# Nanobody variants against a molybdenum cofactor synthesis domain-containing protein

The target is a molybdenum cofactor synthesis domain-containing protein.

Target sequence: MSTRGPATYDGIVSTETNVTTGTQARPQERDRLGTGRTAAVIIASTSAARGEAADTTGPILVDWLRTRGYEAPEAIVVRDGEPVGQALRTLLIDTPESERPRIIVTSGGTGLAPDDRTPEFTAELLERQSPGLIYAMWRKGLEATTSAVMSRGVAGVRGRSFVINFPGSKGGVKDGITVIDELLEHIQTSIEDTTDHGPRV

Starting nanobody, numbered sequentially along the chain: QLQLVESGGGLVQAGGSMRLSCAASGSIIISFDGWHRQAPGKQRELVAAILDQLTPYDDSVKGRFTISRDNTKNTVYLQMNSLKVEDTAVYYCARISVFNPTKGYWGQGTQVTVSS

A model of the two together, with the target as the first chain:
């Protein structure tokens, strides 16, 4: 049974806290990566926000982040367009810096339709972008399927928050997890490096 | 700014062939390119895409359509063979730049009509 999203779904926040992941070399170290940190999932889907379709990607993303040890609430499900931008600004701007999620992932709103504007809202909030991660996701998706979707997602950093846009499909989200999961520790370590952020004591 | 211009559409008999071209203005860039089509009353759907050497196709056109790119002309092609009446649609090219993926570009569309 999928984990349900915010107000439009049962807010089942309790999951198996002891679920063993399929990680091979260091499962316990990977499962603690998010210790003391929060993560957020935003789903851009007009049909899911209206209750006309089930959110099938939010639970996948939330479960992944919880397995890595992050405190991750149920996905924030919003309509495509401006509501995505507002959700991102709330997490990255309006939230006090000490409470901002370390990891923010989105799913949906990355296509070529006029109201697919998740990448634009994300890019204007990022201080640095990582186009290589997006290129890796494009290649992964194209190698595995003949029904790949052209996606305009971005990835990057604001302050100590890493943000990445995933496509709206289950396949796209799973491919994105495959690419990002192996890099997550490096990404987090890099954005938490304080050597140049002020005087050392 | 970047403009995409399709050409090559028209009327063709079922079983025939046609090649569409999508010429891009500006400098040659690493891009994710694709052809979409929209039949009357249907949503626009991706038909074929190209990124480097990867060329995925929708199942309905596999083996009949071939996407390719000529970097010297900054042009993406769609070779359509064994055309069926069901291929009748407006065909649009689209491009996403690797280094500025927030910008998506559409061409104006070109009509392909397959008569039985």
């Amino acid at each position: 049974m999928s984990t349900r999203g915010p107000a439009t779904y049962d807010g089942i926040v309790s999951t198996e806290t002891n679920v063993t992941t399929g990680t091979q070399a260091r499962p316990q170290e990977r499962d603690r990566l998010g210790t003391g940190r929060t993560a957020a999932v935003i789903i851009a889907s007009t049909s899911a926000a209206r209750g006309e379709a089930a959110d099938t990607t939010g639970p996948i993303l939330v479960d992944w982040l919880r397995t890595r040890g992050y405190e991750a609430p149920e996905a924030i499900v919003v309509r495509d367009g401006e509501p995505v931008g507002q959700a991102l600004r709330t997490l990255l701007i309006d939230t006090p810096e000490s409470e901002r999620p370390r990891i923010i992932v989105t799913s949906g709103g990355t296509g070529l339709a006029p109201d697919d504007r998740t990448p634009e809202f994300t890019a204007e909030l990022l201080e640095r972008q990582s186009p290589g991660l997006i290129y890796a996701m494009w290649r992964k998706g194209l190698e595995a399927t003949t029904s790949a979707v052209m996606s305009r997602g971005v990835a990057g950093v604001r302050g100590r928050s890493f943000v990445i846009n995933f496509p709206g499909s289950k396949g796209g989200v799973k491919d994105g997890i495959t690419v990002i999961d192996e890099l997550l520790e490096h990404i987090q370590t890099s954005i938490e490096d304080t050597t140049d952020h002020g005087p050392r004591v | 700014q970047l403009q995409l211009v399709e050409s090559g559409g028209g009327l063709v008999q079922a079983g025939g062939s046609m090649r569409l071209s999508c010429a891009a203005s500006g400098s040659i860039i690493i891009s994710f390119d694709g052809w979409h089509r929209q039949a009357p009353g249907k949503q626009r759907e991706l038909v074929a895409a190209i990124l480097d050497q990867l060329t995925p196709y929708d199942d309905s056109v596999k083996g009949r359509f071939t996407i390719s790119r000529d970097n010297t002309k900054n042009t993406v092609y769609l070779q359509m063979n064994s055309l069926k009446v069901e291929d009748t649609a407006v065909y649009y090219c689209a491009r996403i730049s690797v280094f500025n993926p927030t910008k998506g570009y559409w061409g104006q569309g070109t009509q392909v009509t397959v008569s039985s």

Every structure and binding outcome here is computed, and none is measured.

## The surface around target M150

Step 1 makes F32A in CDR1, a change that seems to hurt predicted binding badly. Binder F32 rests against target W138, L142 and M150, whereas the alanine variant has no reliable placement on the target. A methyl group probably cannot replace an aromatic ring on this hydrophobic patch. The starting design remains the baseline.

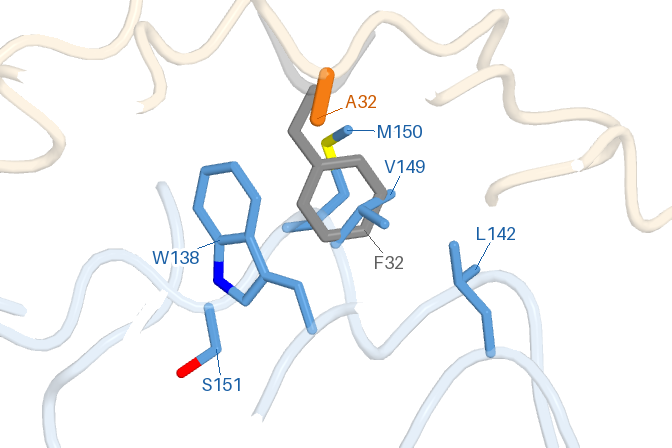
F32A is shown with the old side chain in gray, the new one in orange, and target W138, L142 and M150 among the residues in blue. Throughout, dashed lines are the polar contacts of just the one model drawn; the text counts only contacts that most of the models share.

In step 2, the binder is changed by G34V/A94P/V98L, and severe impairment is predicted. In the baseline, G34 of CDR1 grazes target M150, while in CDR3, A94 meets M150 and V98 meets target Y135 and W138. The variant yields no dependable complex. Added bulk or proline's backbone constraint could be responsible, but the mutations cannot be judged separately.

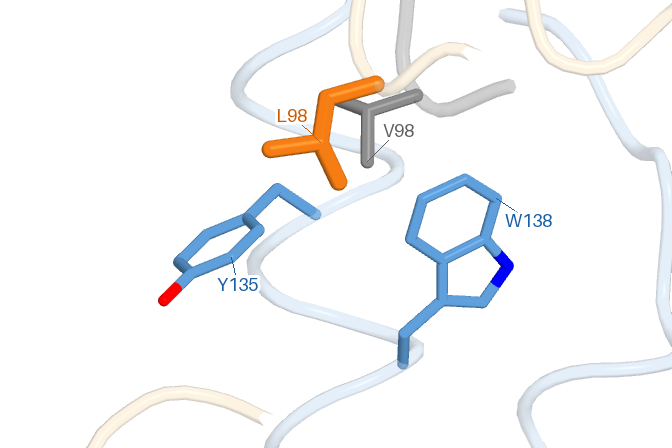
V98L is shown beside target Y135 and W138.

Introducing G104K into CDR3 in step 3 greatly decreases predicted affinity. The glycine only brushes target L112 and R152, and with lysine the binding arrangement becomes uncertain. A long, positive side chain may be both crowded here and repelled by the arginine.

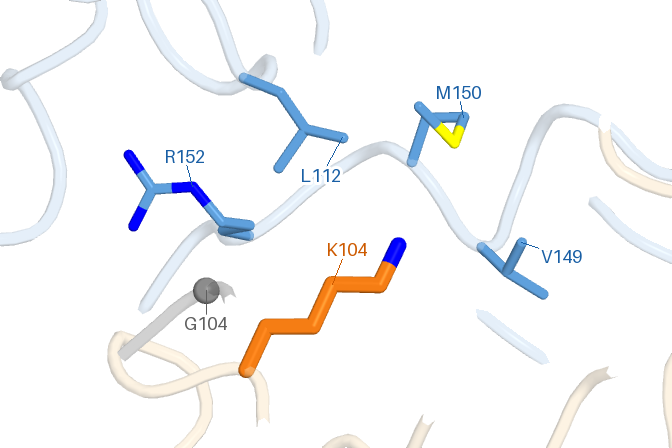
G104K is shown with target L112, V149, M150 and R152.

## CDR2 and CDR3 along the target's helix and loops

Step 4 makes P56S in CDR2, and modelled binding moves sharply upward from the baseline. Proline sits against target L142 and A148, while serine only skims these residues and T146. Elsewhere, binder D52 gains packing against target Y135. Lighter contact does not itself explain the gain, though removing the rigid ring may let CDR2 settle more comfortably. P56S is carried forward.

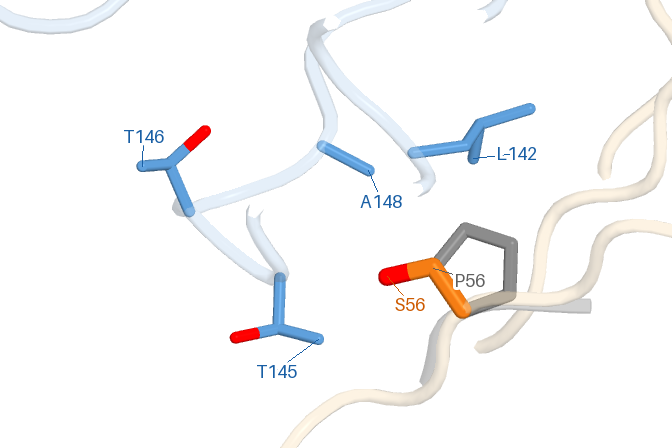
P56S is shown with target L142, T145, T146 and A148.

The V98Y/F99H/P101A mutant of step 5 looks like an improvement in the prediction. Binder position 98 shifts from target Y135 and W138 to P131, G132 and Y135. Binder F99 touches target P131, but H99 has no consistent partner. At position 101, proline's contact with target V154 gives way to alanine's contact with W138 and a main-chain hydrogen bond to G153. Binder L46 also gains target V149. CDR3 appears to fit better as a whole, although no single mutation can take the credit. All three join the baseline.

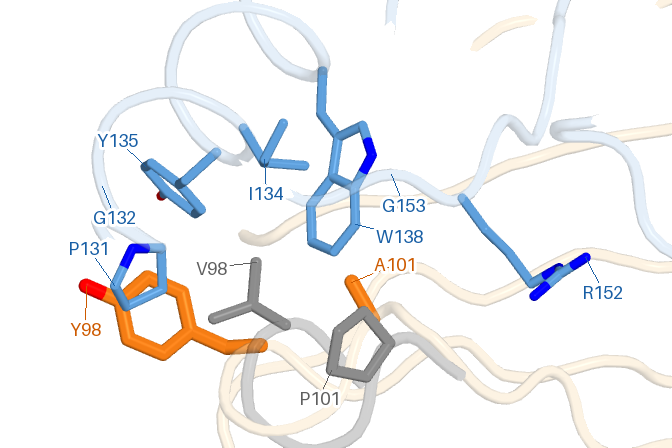
V98Y and P101A are shown with target P131, G132, Y135, W138 and G153.

The G104A change in step 6 seems to help predicted binding. Alanine packs against target L112, which glycine scarcely reaches, suggesting room for a methyl group though not for lysine. Hydrogen bonds also appear from binder S56, the Y57 backbone and K62 to the target backbone at V149, A148 and T146, respectively. Binder F32 loses its packing against target V149, as does A94 against M150. The benefit may therefore come partly from a reseating of the nanobody. G104A is kept.

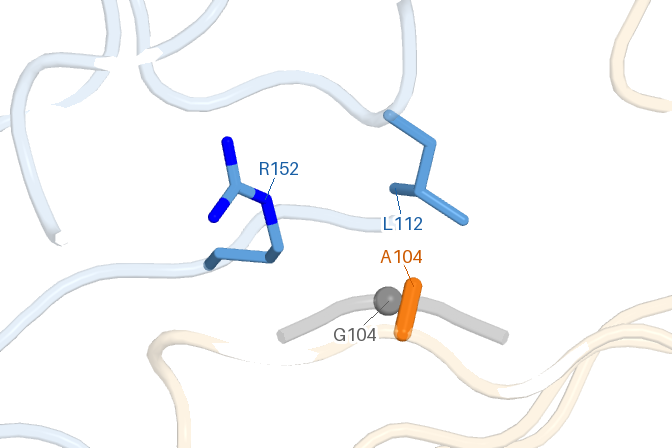
G104A is shown beside target L112 and R152.

In step 7, the binder is changed by A101P, restoring the original residue, and the predicted result is impairment. Proline keeps the contact with target W138 and the main-chain hydrogen bond to G153, and even adds packing against G153. The contacts do not explain the decline, but the comparison isolates a preference for alanine, which stays.

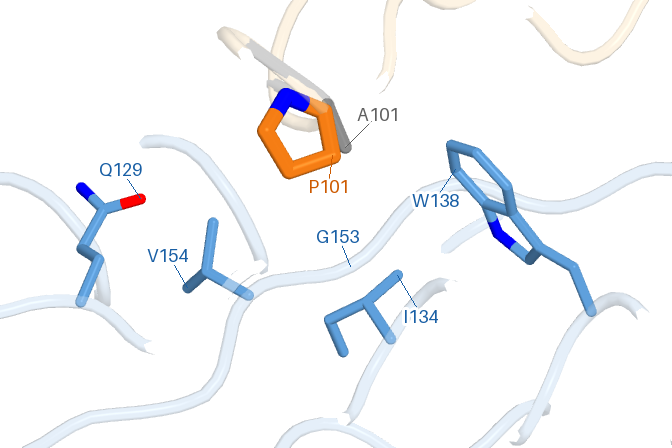
A101P is shown with target I134, W138, G153 and V154.

Introducing D52M/I96Q/Y98A in step 8 greatly decreases computed affinity. In the baseline, D52 forms a salt bridge with target R139 and a hydrogen bond with Y135. Binder I96 lies against target W138, M150 and R152, and Y98 covers target P131, G132 and Y135 while hydrogen bonding to the G132 backbone. The variant cannot be placed with confidence. It gives up a charge, a hydrophobic side chain and a ring together, and any of these losses could matter.

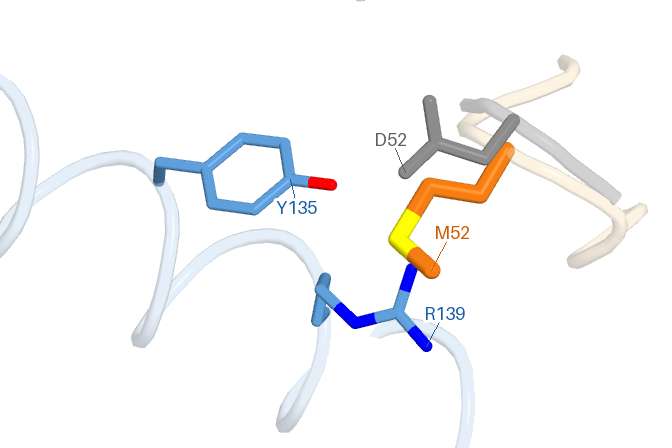
D52M is shown near target Y135 and R139, with the variant laid onto the baseline's pose.

## Around target L112, P119 and M150

Step 9 makes A94M at the base of CDR3, and modelled binding falls far below the baseline. Alanine lies at the fringe of target L112 and M150. Methionine reaches L112, but binder A104 loses its own contact there, and S56 loses its hydrogen bond to target V149. The longer side chain seems to compete for space that is already well used.

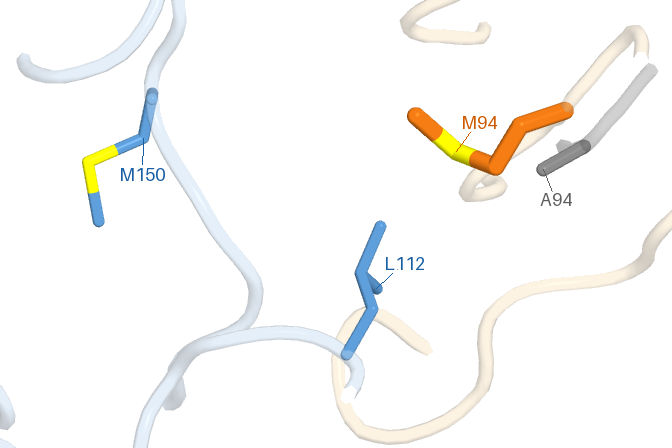
A94M is shown beside target L112 and M150.

The T102G mutant of step 10 looks like a large setback for predicted binding. Threonine in CDR3 rests on target P119 and E120, and glycine retains only the backbone hydrogen bond to R152. Although binder A104 gains contact with target R152, A101 leaves target W138, and binder S56 and Y57 lose their hydrogen bonds. Threonine plausibly supplies both packing and a stiffness that glycine lacks.

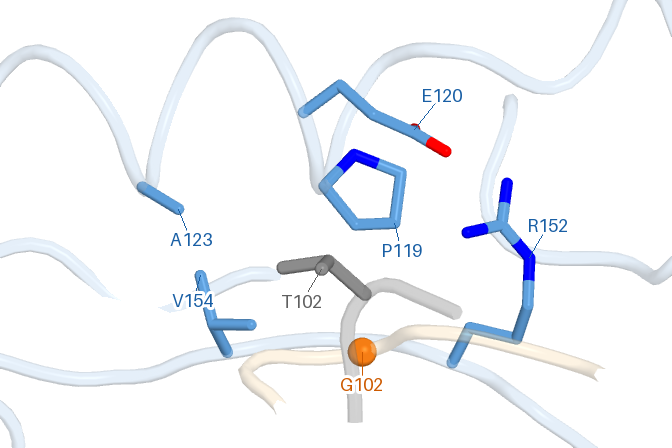
T102G is shown with target P119, E120, A123 and R152.

The G34A change in step 11 seems to hurt considerably in the model. Alanine presses on target M150, which glycine hardly meets, and binder H36 and A94 gain contact with it too. However, framework L46 loses target V149 and M150, and binder S56 loses its hydrogen bond to V149. Even a methyl group may displace this target loop, so added local contact need not mean a better fit.

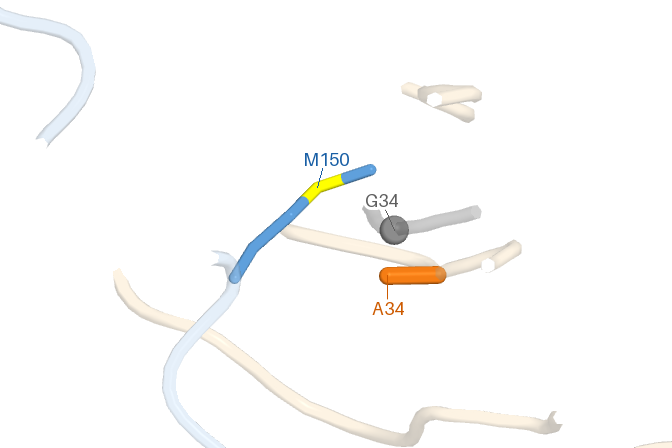
G34A is shown beside target M150.

## Around target Y135 and W138

In step 12, the binder is changed by I30F in CDR1, and marked impairment of predicted binding follows. Isoleucine leans on target Y135, whereas phenylalanine finds no stable contact. Binder Y98 also loses its packing and hydrogen bond at target G132. Both side chains at position 30 are hydrophobic, so size and shape are the likelier cause.

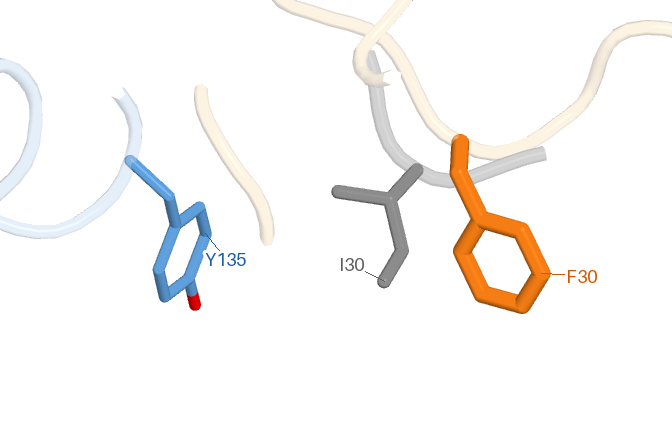
I30F is shown beside target Y135.

Introducing D52G/I96N/T102Y in step 13 sharply decreases expected affinity. The mutations remove the carboxylate that engages target Y135 and R139, put a polar amide where isoleucine meets W138 and M150, and enlarge the residue facing P119 and E120. No trustworthy pose results, and the damage cannot be assigned to any one mutation.

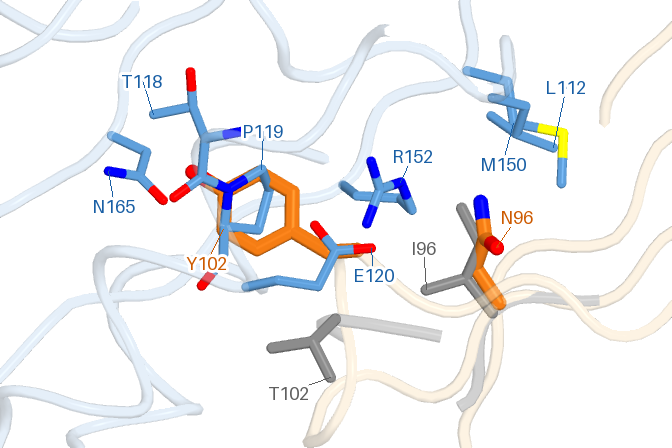
T102Y and I96N are shown near target L112, P119, E120, M150 and R152, with the variant laid onto the baseline's pose.

Step 14 makes I96L, and per the model, binding moves downward from the baseline. Leucine touches target W138, M150 and R152, just as isoleucine does, yet binder S56, Y57 and K62 lose their hydrogen bonds to the target backbone. Moving the side chain's branch point may change how the nanobody sits, with effects well beyond CDR3.

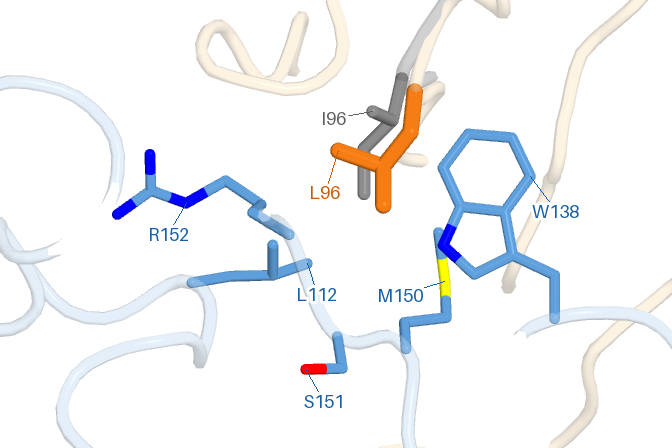
I96L is shown with target L112, W138, M150, S151 and R152.

## CDR2 beside target R139 to V149

The L54E mutant of step 15 looks much worse in the prediction. Leucine lies across target R139, L142 and E143. Glutamate keeps the L142 contact and forms a salt bridge with R139, but it also brings negative charge close to E143, and binder D52 loses its hydrogen bond to target Y135. Repulsion and reduced packing probably outweigh the new ion pair.

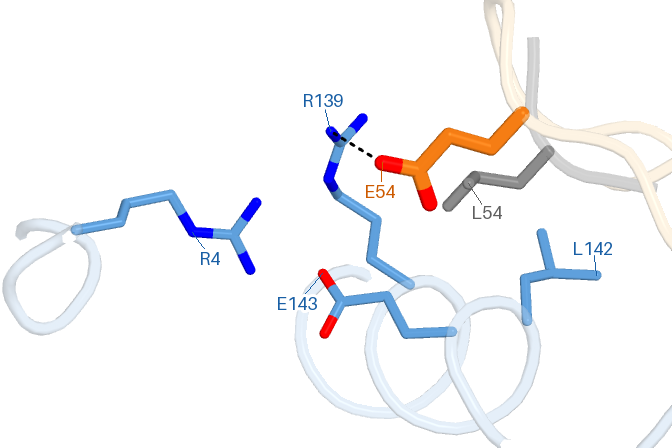
L54E is shown with target R139, L142 and E143.

The S56H change in step 16 seems to hurt predicted binding severely. Serine touches target A148 and hydrogen bonds to the V149 backbone. Histidine contacts target L142 and A148, as proline does in the starting design, and lacks that bond. Binder Y57 and K62 lose their hydrogen bonds too, and L46 parts from target V149. Both ring-bearing residues fare worse than serine, which suggests that a small side chain lets the chains approach closely.

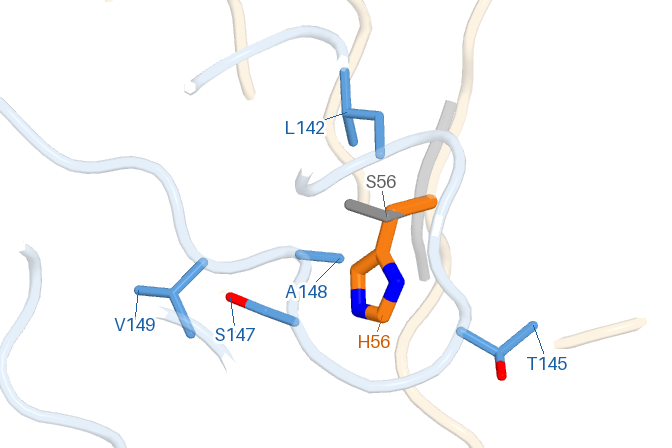
S56H is shown with target L142, T145, S147, A148 and V149.

## The whole interface

The best design of the series carries P56S/V98Y/F99H/P101A/G104A. It is predicted to bind far better than the starting nanobody, and its interface is modelled with confidence.

Final sequence: QLQLVESGGGLVQAGGSMRLSCAASGSIIISFDGWHRQAPGKQRELVAAILDQLTSYDDSVKGRFTISRDNTKNTVYLQMNSLKVEDTAVYYCARISYHNATKAYWGQGTQVTVSS

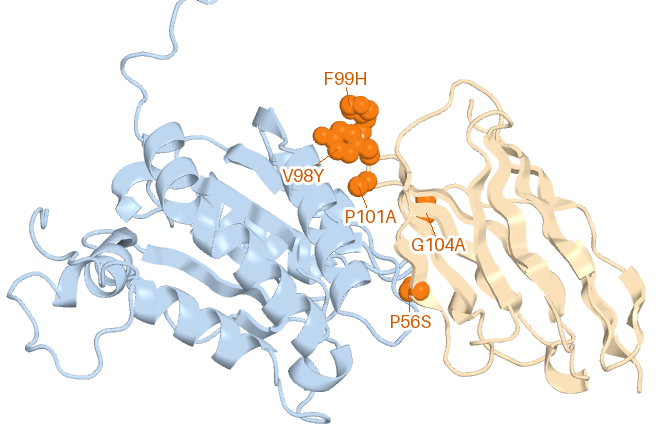
The final complex is shown with the target in pale blue, the binder in pale orange and the side chains that differ from the start as orange spheres.

The predictions favor a binder that covers target W138, L142 and M150 with hydrophobic side chains, here F32, L46, L51, L54 and I96. Shape matters, with isoleucine preferred to leucine at 96 and to phenylalanine at 30. Around this patch, binder D52 pairs with target R139 and Y98 lies along target P131, G132 and Y135, although neither is varied alone. Threonine at 102 supplies packing against target P119 and E120.

Elsewhere the predictions favor small binder residues: glycine at 34, serine at 56, and alanine at 94, 101 and 104. They argue against added bulk at 34, 56 or 94, glutamate at 54, lysine at 104, proline at 56 or 101, and trimming F32 or T102. They also favor preserving the hydrogen bonds from binder S56, Y57 and K62 to the target's T146–V149 backbone, since several poorer variants gain a local contact while giving up bonds to this loop.